A minibinder against rhamnose mutarotase

The target is rhamnose mutarotase from sordariomyceta: MWAKPSSETGSAGAAVDDSNNNAPSSPRSPAHARRDSAVRNPGRRFAQIVKLRPEHIAEYEKAHAAVWPEVLQQIRACNIQDYSIYHDKDSGILFASFKYVGYDYAGDMEKMRENPKVREWWQMTDGWQESLVPGAKSSESGSPPWWKEVKEVFYNP

The starting design is an 83-residue minibinder: QITKEKLLKRVKTLLENLEIYKEEQKDNYESAKKIKERMKSVKKVAKKLEKEPSKSELEELDKEVEEQIKASKELIEKILKQQ

Structure prediction before any mutation:
């Protein structure tokens, strides 16, 4: 079983209707608070990409070395774990992955958007990034999504 | 604001999550069967949402969506606890 279980019908990849894929452009999750839950709950895995404008690399790295506590708190409250962001300088791609262990993903993403600190964070990070989704305006708008979801083609737990 | 579109999106993502859990339980017939039955119940709510509900019907469907999410969470957590 190597294909992503969220189905290749791409409901998570449907750019027009998927405001729920607005992952925060934010940092590493606190690992220890979720370790037992993560082991027992395999969750739903997400992988997403966006471009980072090269003149903003230093700013991006600095911001993510000290992500605002309110943003980290909201990520945790929205059932997001194992959140990693990787940057390939040559392609300009930011690659994010995370595990969602909740049961109301669309509702949790709406709660993310309702947090004014998360919106402030997104406004800053959106300015450093270029979306790969045609018609995307912002992380807050999320319709279509700012981060482009990509298909999981292999997983070995 | 409660809308048909928002409630359908919540139901759709719940079904996507349940499908993942059902596939993870493919070697446990009883667990996979219970998840399939749960998904059938969730799909009934999705069908009601597709029938152009009134505002008062949307308020009732919002409660049904919350109930489906809660029931799905309880089932999956019980299954995972038993592993």
């Amino acid at each position: 079983m190597w294909a992503k279980p969220s189905s290749e019908t791409g409901s998570a990849g449907a750019a027009v209707d998927d405001s729920n894929n607005n992952a925060p452009s934010s940092p590493r999750s606190p690992a220890h608070a979720r370790r037992d839950s993560a082991v027992r709950n395999p969750g739903r895995r997400f992988a997403q990409i966006v471009k980072l404008r090269p003149e903003h690399i230093a700013e991006y790295e600095k911001a993510h070395a000290a992500v605002w506590p309110e943003v980290l708190q909201q990520i945790r409250a929205c059932n997001i774990q194992d959140y990693s962001i990787y940057h390939d300088k040559d392609s300009g791609i930011l690659f994010a992955s995370f595990k969602y262990v909740g049961y109301d993903y669309a509702g949790d993403m709406e709660k993310m958007r309702e947090n004014p600190k998360v919106r402030e964070w997104w406004q800053m990070t959106d300015g450093w990034q270029e979306s790969l989704v045609p018609g995307a305006k912002s992380s807050e708008s999320g319709s279509p999504p700012w981060w482009k979801e990509v298909k999981e083609v292999f997983y070995n737990p | 604001q409660i809308t048909k579109e928002k409630l359908l999106k919540r139901v759709k993502t719940l079904l996507e999550n349940l499908e993942i859990y059902k596939e993870e339980q493919k070697d446990n017939y009883e667990s996979a069967k219970k998840i399939k039955e749960r998904m059938k119940s969730v799909k009934k709510v999705a069908k009601k949402l597709e029938k152009e509900p009134s505002k008062s019907e949307l308020e009732e469907l919002d409660k049904e969506v919350e109930e489906q999410i809660k029931a799905s969470k309880e089932l999956i957590e019980k299954i995972l606890k038993q592993q």

The site consists mainly of two target loops, V39 to G43 and V101 to D104, flanked by strand residues R44 and Y100 and helical residues Y105 to G107. The binder meets it with helices 1 and 3. Every structure and binding effect here is computed, not measured. Each mutant is built on and compared with the best binder so far, called the parent.

The first mutant changes T to S at position 13 in helix 1, where threonine rests against target Y105 and hydrogen-bonds to the target's A106 backbone. With this change, the modelled complex seems more loosely bound. Serine only grazes these residues and the binder shifts, suggesting that threonine's methyl group helps seat the helix.

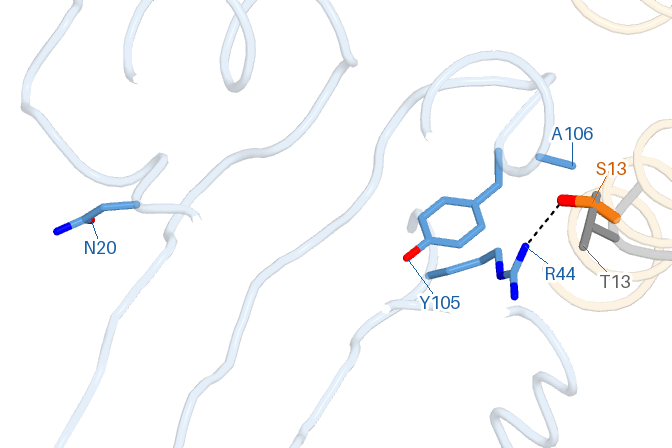
T to S at position 13, with the old side chain in gray, the new one in orange, and target residues including R44, Y105 and A106 in blue. These views use one predicted model apiece and draw its polar contacts as dashes; the description keeps to bonds found in a majority of the models.

I to V at position 20 shortens a helix 1 side chain that lies against target R44. Predicted affinity turns out higher, and this mutant becomes the parent. Valine only brushes target G43 and R44, so the contacts do not explain the gain.

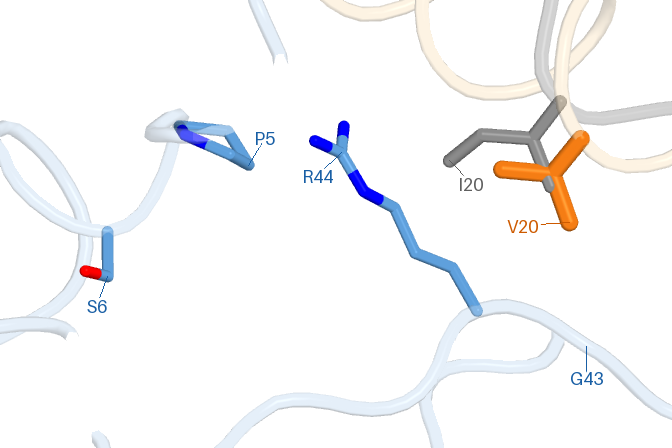
I to V at position 20, beside target G43 and R44.

N to I at position 17 replaces a helix 1 residue that hydrogen-bonds to target R44 in the parent. In summary, the prediction is an improvement, and the change is kept. The binder shifts, isoleucine settles against target Y100 and Y103, and binder Y21 gains a hydrogen bond to the target's G43 backbone. The aromatic rings probably suit a nonpolar neighbor better than an amide.

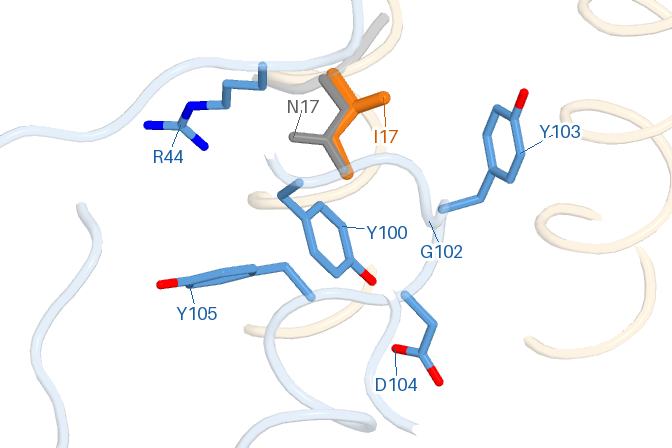
N to I at position 17, with target R44, Y100 and Y103.

L to E at position 80 alters a helix 3 contact with target N41. With glutamate, the modelled complex seems far more loosely bound, and leucine stays. The binder cannot be placed reliably, perhaps because a charged group is costly to bury against this loop.

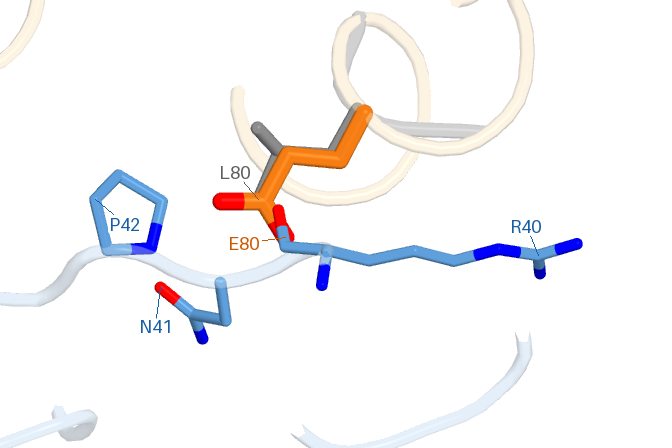
L to E at position 80, overlaid on the parent's pose near target R40, N41 and P42.

E to K at position 24 reverses the charge of a helix 1 residue touching target P42. Computed affinity turns out essentially unchanged, and the parent stands. Lysine still touches P42 but sits near the like charge of target R45, while binder R10 gains contact with target A106. These effects may offset each other.

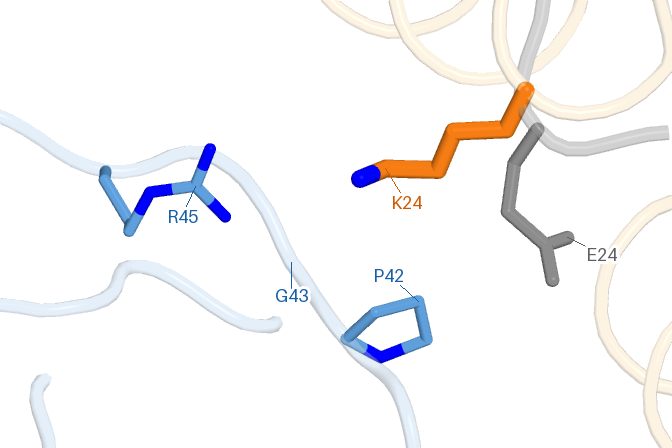
E to K at position 24, with target P42, G43 and R45.

Q to M at position 1 changes a loop residue with no lasting target contact. The predicted result is neutral, and the change is not kept. Methionine does not engage the target either, which likely explains the indifference.

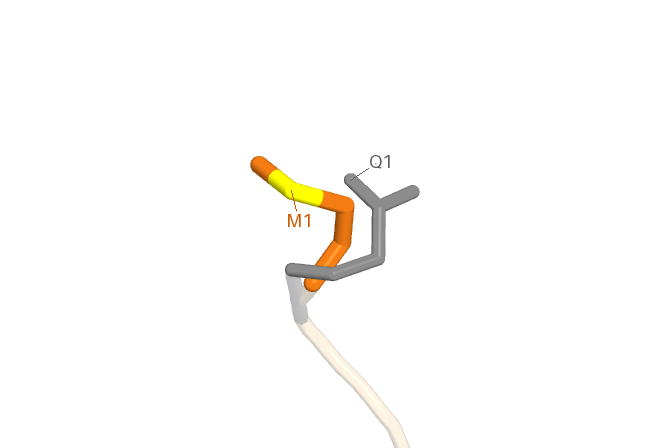
Q to M at position 1, with no target residue near enough to show.

R to K at position 10 replaces the helix 1 arginine that forms a salt bridge with target D104. With lysine, the modelled complex seems much more loosely bound. The salt bridge survives, but the binder moves and its Y21 loses the hydrogen bond to target G43. Charge alone appears insufficient, and arginine's reach and broad guanidinium group may set the geometry.

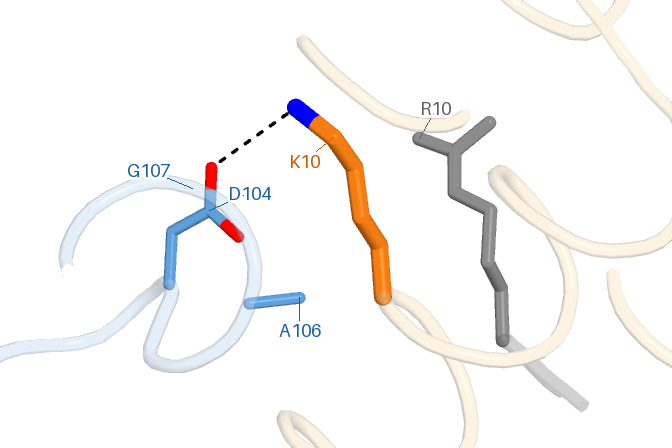
R to K at position 10, with target D104, A106 and G107.

The next mutant combines L to H at position 14 with E to D at position 24, both in helix 1. The old residues touch target Y103 and P42, respectively. Predicted affinity turns out higher, and both changes pass into the parent. Those contacts remain, while histidine adds a hydrogen bond to the Y103 backbone and aspartate a salt bridge with target R40. Binder Y21 and E77 also gain contact with Y103, although binder T13 leaves target Y105 and Y21 loses its bond to target G43. Either new polar interaction could contribute, but neither change is tested alone.

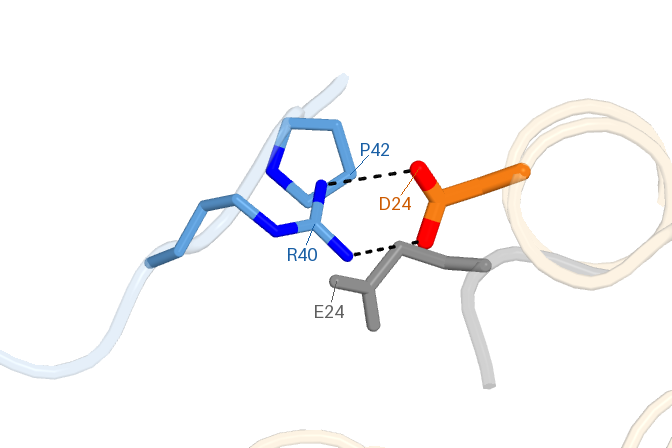
E to D at position 24, with target R40 and P42.

E to Q at position 16 removes the charge from a helix 1 residue that forms a salt bridge with target R44. In summary, the prediction is a large setback. Glutamine finds no stable partner and the binder shifts, suggesting that the charge pair anchors it.

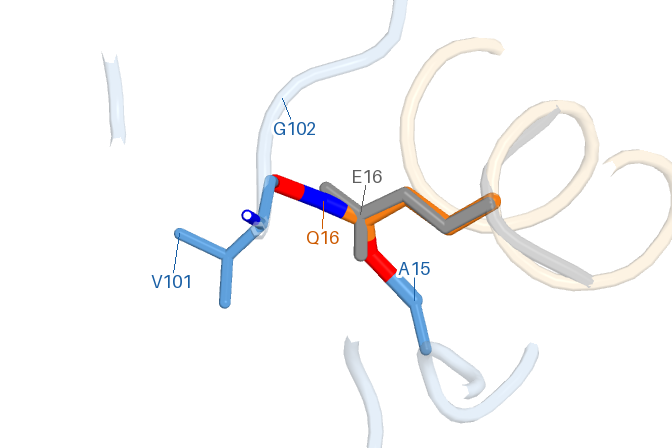
E to Q at position 16, with the parent overlaid on the new pose near target A15, V101 and G102.

Another mutant pairs E to Q at position 16 with Y to W at position 21, also in helix 1. In the parent, the glutamate pairs with target R44, while the tyrosine hydrogen-bonds to target N41 and nestles among N41, P42 and Y103. With both changes, the modelled complex seems far more loosely bound. Glutamine hydrogen-bonds to R44, tryptophan keeps only P42, and the shifted binder loses its E77 and L80 contacts. Since the glutamine change is already costly alone, tryptophan's share is unclear.

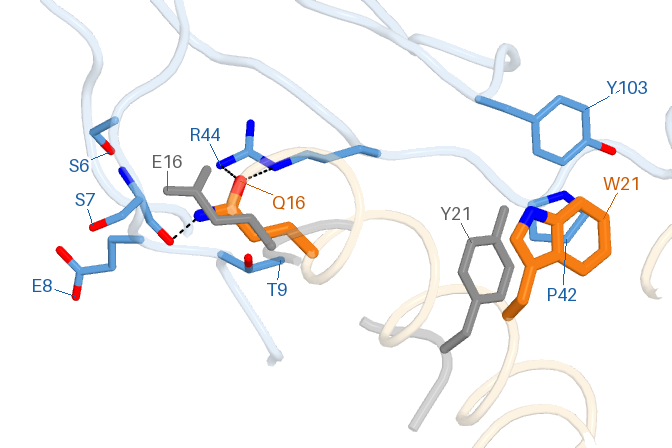
Y to W at position 21 and E to Q at position 16, with target P42, R44 and Y103.

R to P at position 10 again replaces the partner of target D104. Computed affinity turns out far lower, and no dependable binding arrangement emerges. Proline cannot form the salt bridge and probably distorts helix 1.

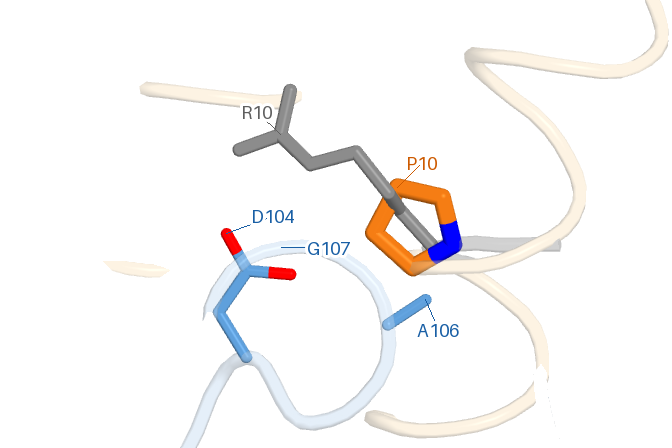
R to P at position 10, overlaid on the parent's pose near target D104, A106 and G107.

E to R at position 16 comes together with I to S at position 17. The glutamate pairs with target R44, and the isoleucine lies against target Y100 and Y103. The predicted result is a major setback, with the binder's placement uncertain. Repulsion from R44 and lost nonpolar contact are both plausible causes, and cannot be separated here.

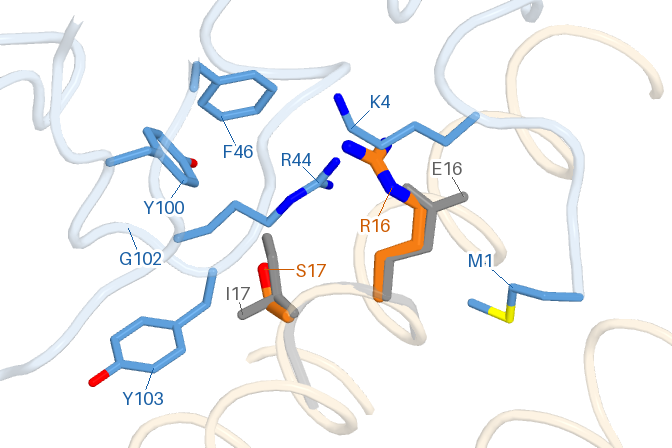
E to R at position 16 and I to S at position 17, overlaid on the parent's pose near target R44, Y100 and Y103.

R to H at position 10 puts a ring in place of the arginine that reaches target D104. With histidine, the modelled complex seems far more loosely bound and has no well-defined arrangement. Histidine is shorter and mostly uncharged, so it probably cannot sustain the salt bridge.

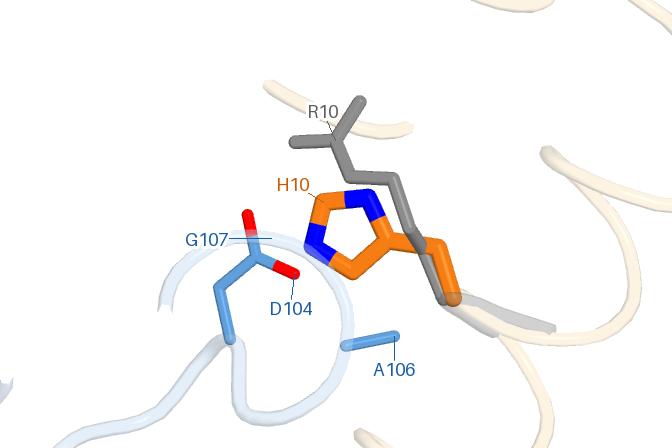
R to H at position 10, overlaid on the parent's pose beside target D104, A106 and G107.

R to Q at position 10 is combined with K to H at position 81 in helix 3. The arginine pairs with target D104, while the lysine only skims target V39. Predicted affinity turns out much lower, and the binder cannot be positioned with any certainty. The other position 10 mutants make losing arginine the likelier cause, though neither change is isolated.

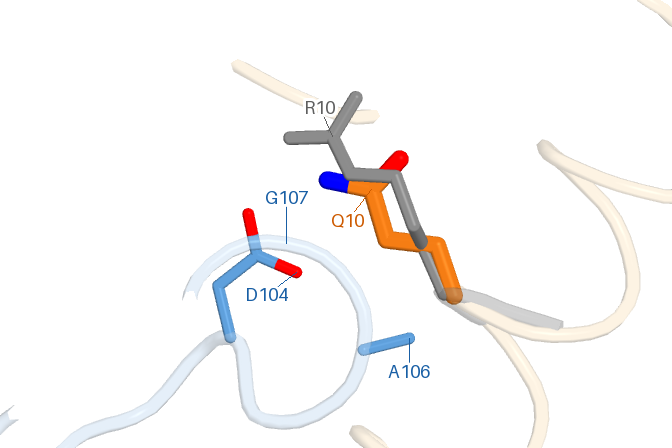
R to Q at position 10, overlaid on the parent's pose with target D104, A106 and G107.

L to I at position 80 reshapes a side chain that now rests on target N41 and P42. In summary, the prediction is a neutral change, and leucine is retained. Isoleucine touches target V39 and N41, suggesting that a similar nonpolar group can serve about as well.

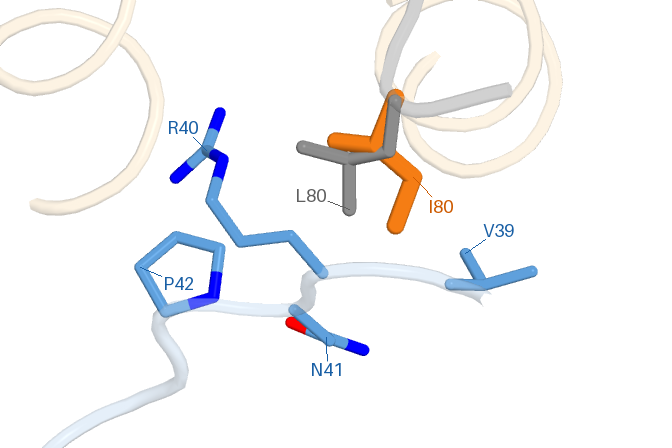
L to I at position 80, with target V39, N41 and P42.

V to A at position 20 accompanies L to P at position 80. The valine now lies against target R44, and the leucine against target N41 and P42. With these changes, the modelled complex seems far more loosely bound. Alanine scarcely reaches the target, and proline makes no lasting contact. The binder shifts, losing the contact of its I17 with target Y103, the hydrogen bond of its Y21 with N41, and the salt bridge of its D24 with target R40. Lost bulk and a disturbed helix 3 may both contribute.

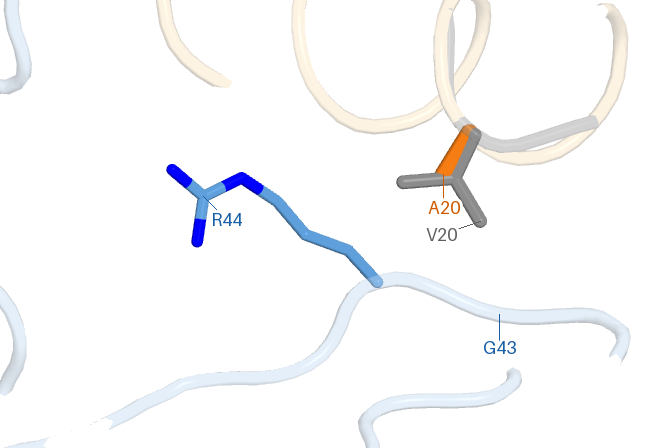
V to A at position 20, with the parent overlaid on the new pose near target G43 and R44.

The best design carries L to H at position 14, N to I at position 17, I to V at position 20 and E to D at position 24. It is predicted to bind far better than the starting design, with a confidently modelled interface.

Its sequence is: QITKEKLLKRVKTHLEILEVYKEDQKDNYESAKKIKERMKSVKKVAKKLEKEPSKSELEELDKEVEEQIKASKELIEKILKQQ

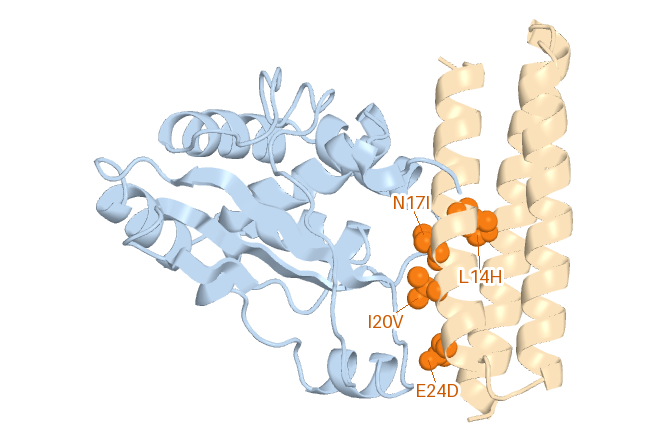
The whole final complex, with the target in pale blue, the binder in pale orange, and side chains that differ from the start as orange spheres.

For this target, the predictions favor a binder that surrounds target Y103 and matches the charges nearby. On helix 1, they favor arginine at position 10 for target D104, glutamate at 16 for target R44, threonine at 13 for the target's A106 backbone, a nonpolar residue at 17 for target Y100 and Y103, and valine over isoleucine at 20. Histidine at 14 and aspartate at 24 are favored as a pair, and tyrosine at 21 spans the two target loops. On helix 3, binder I69, K73, I76 and E77 line target Y103, while leucine or isoleucine at 80 covers the loop around target N41. The predictions argue against replacing binder R10, even with lysine, removing the negative charge at 16, placing glutamate at 80, or putting proline into the contacting helices.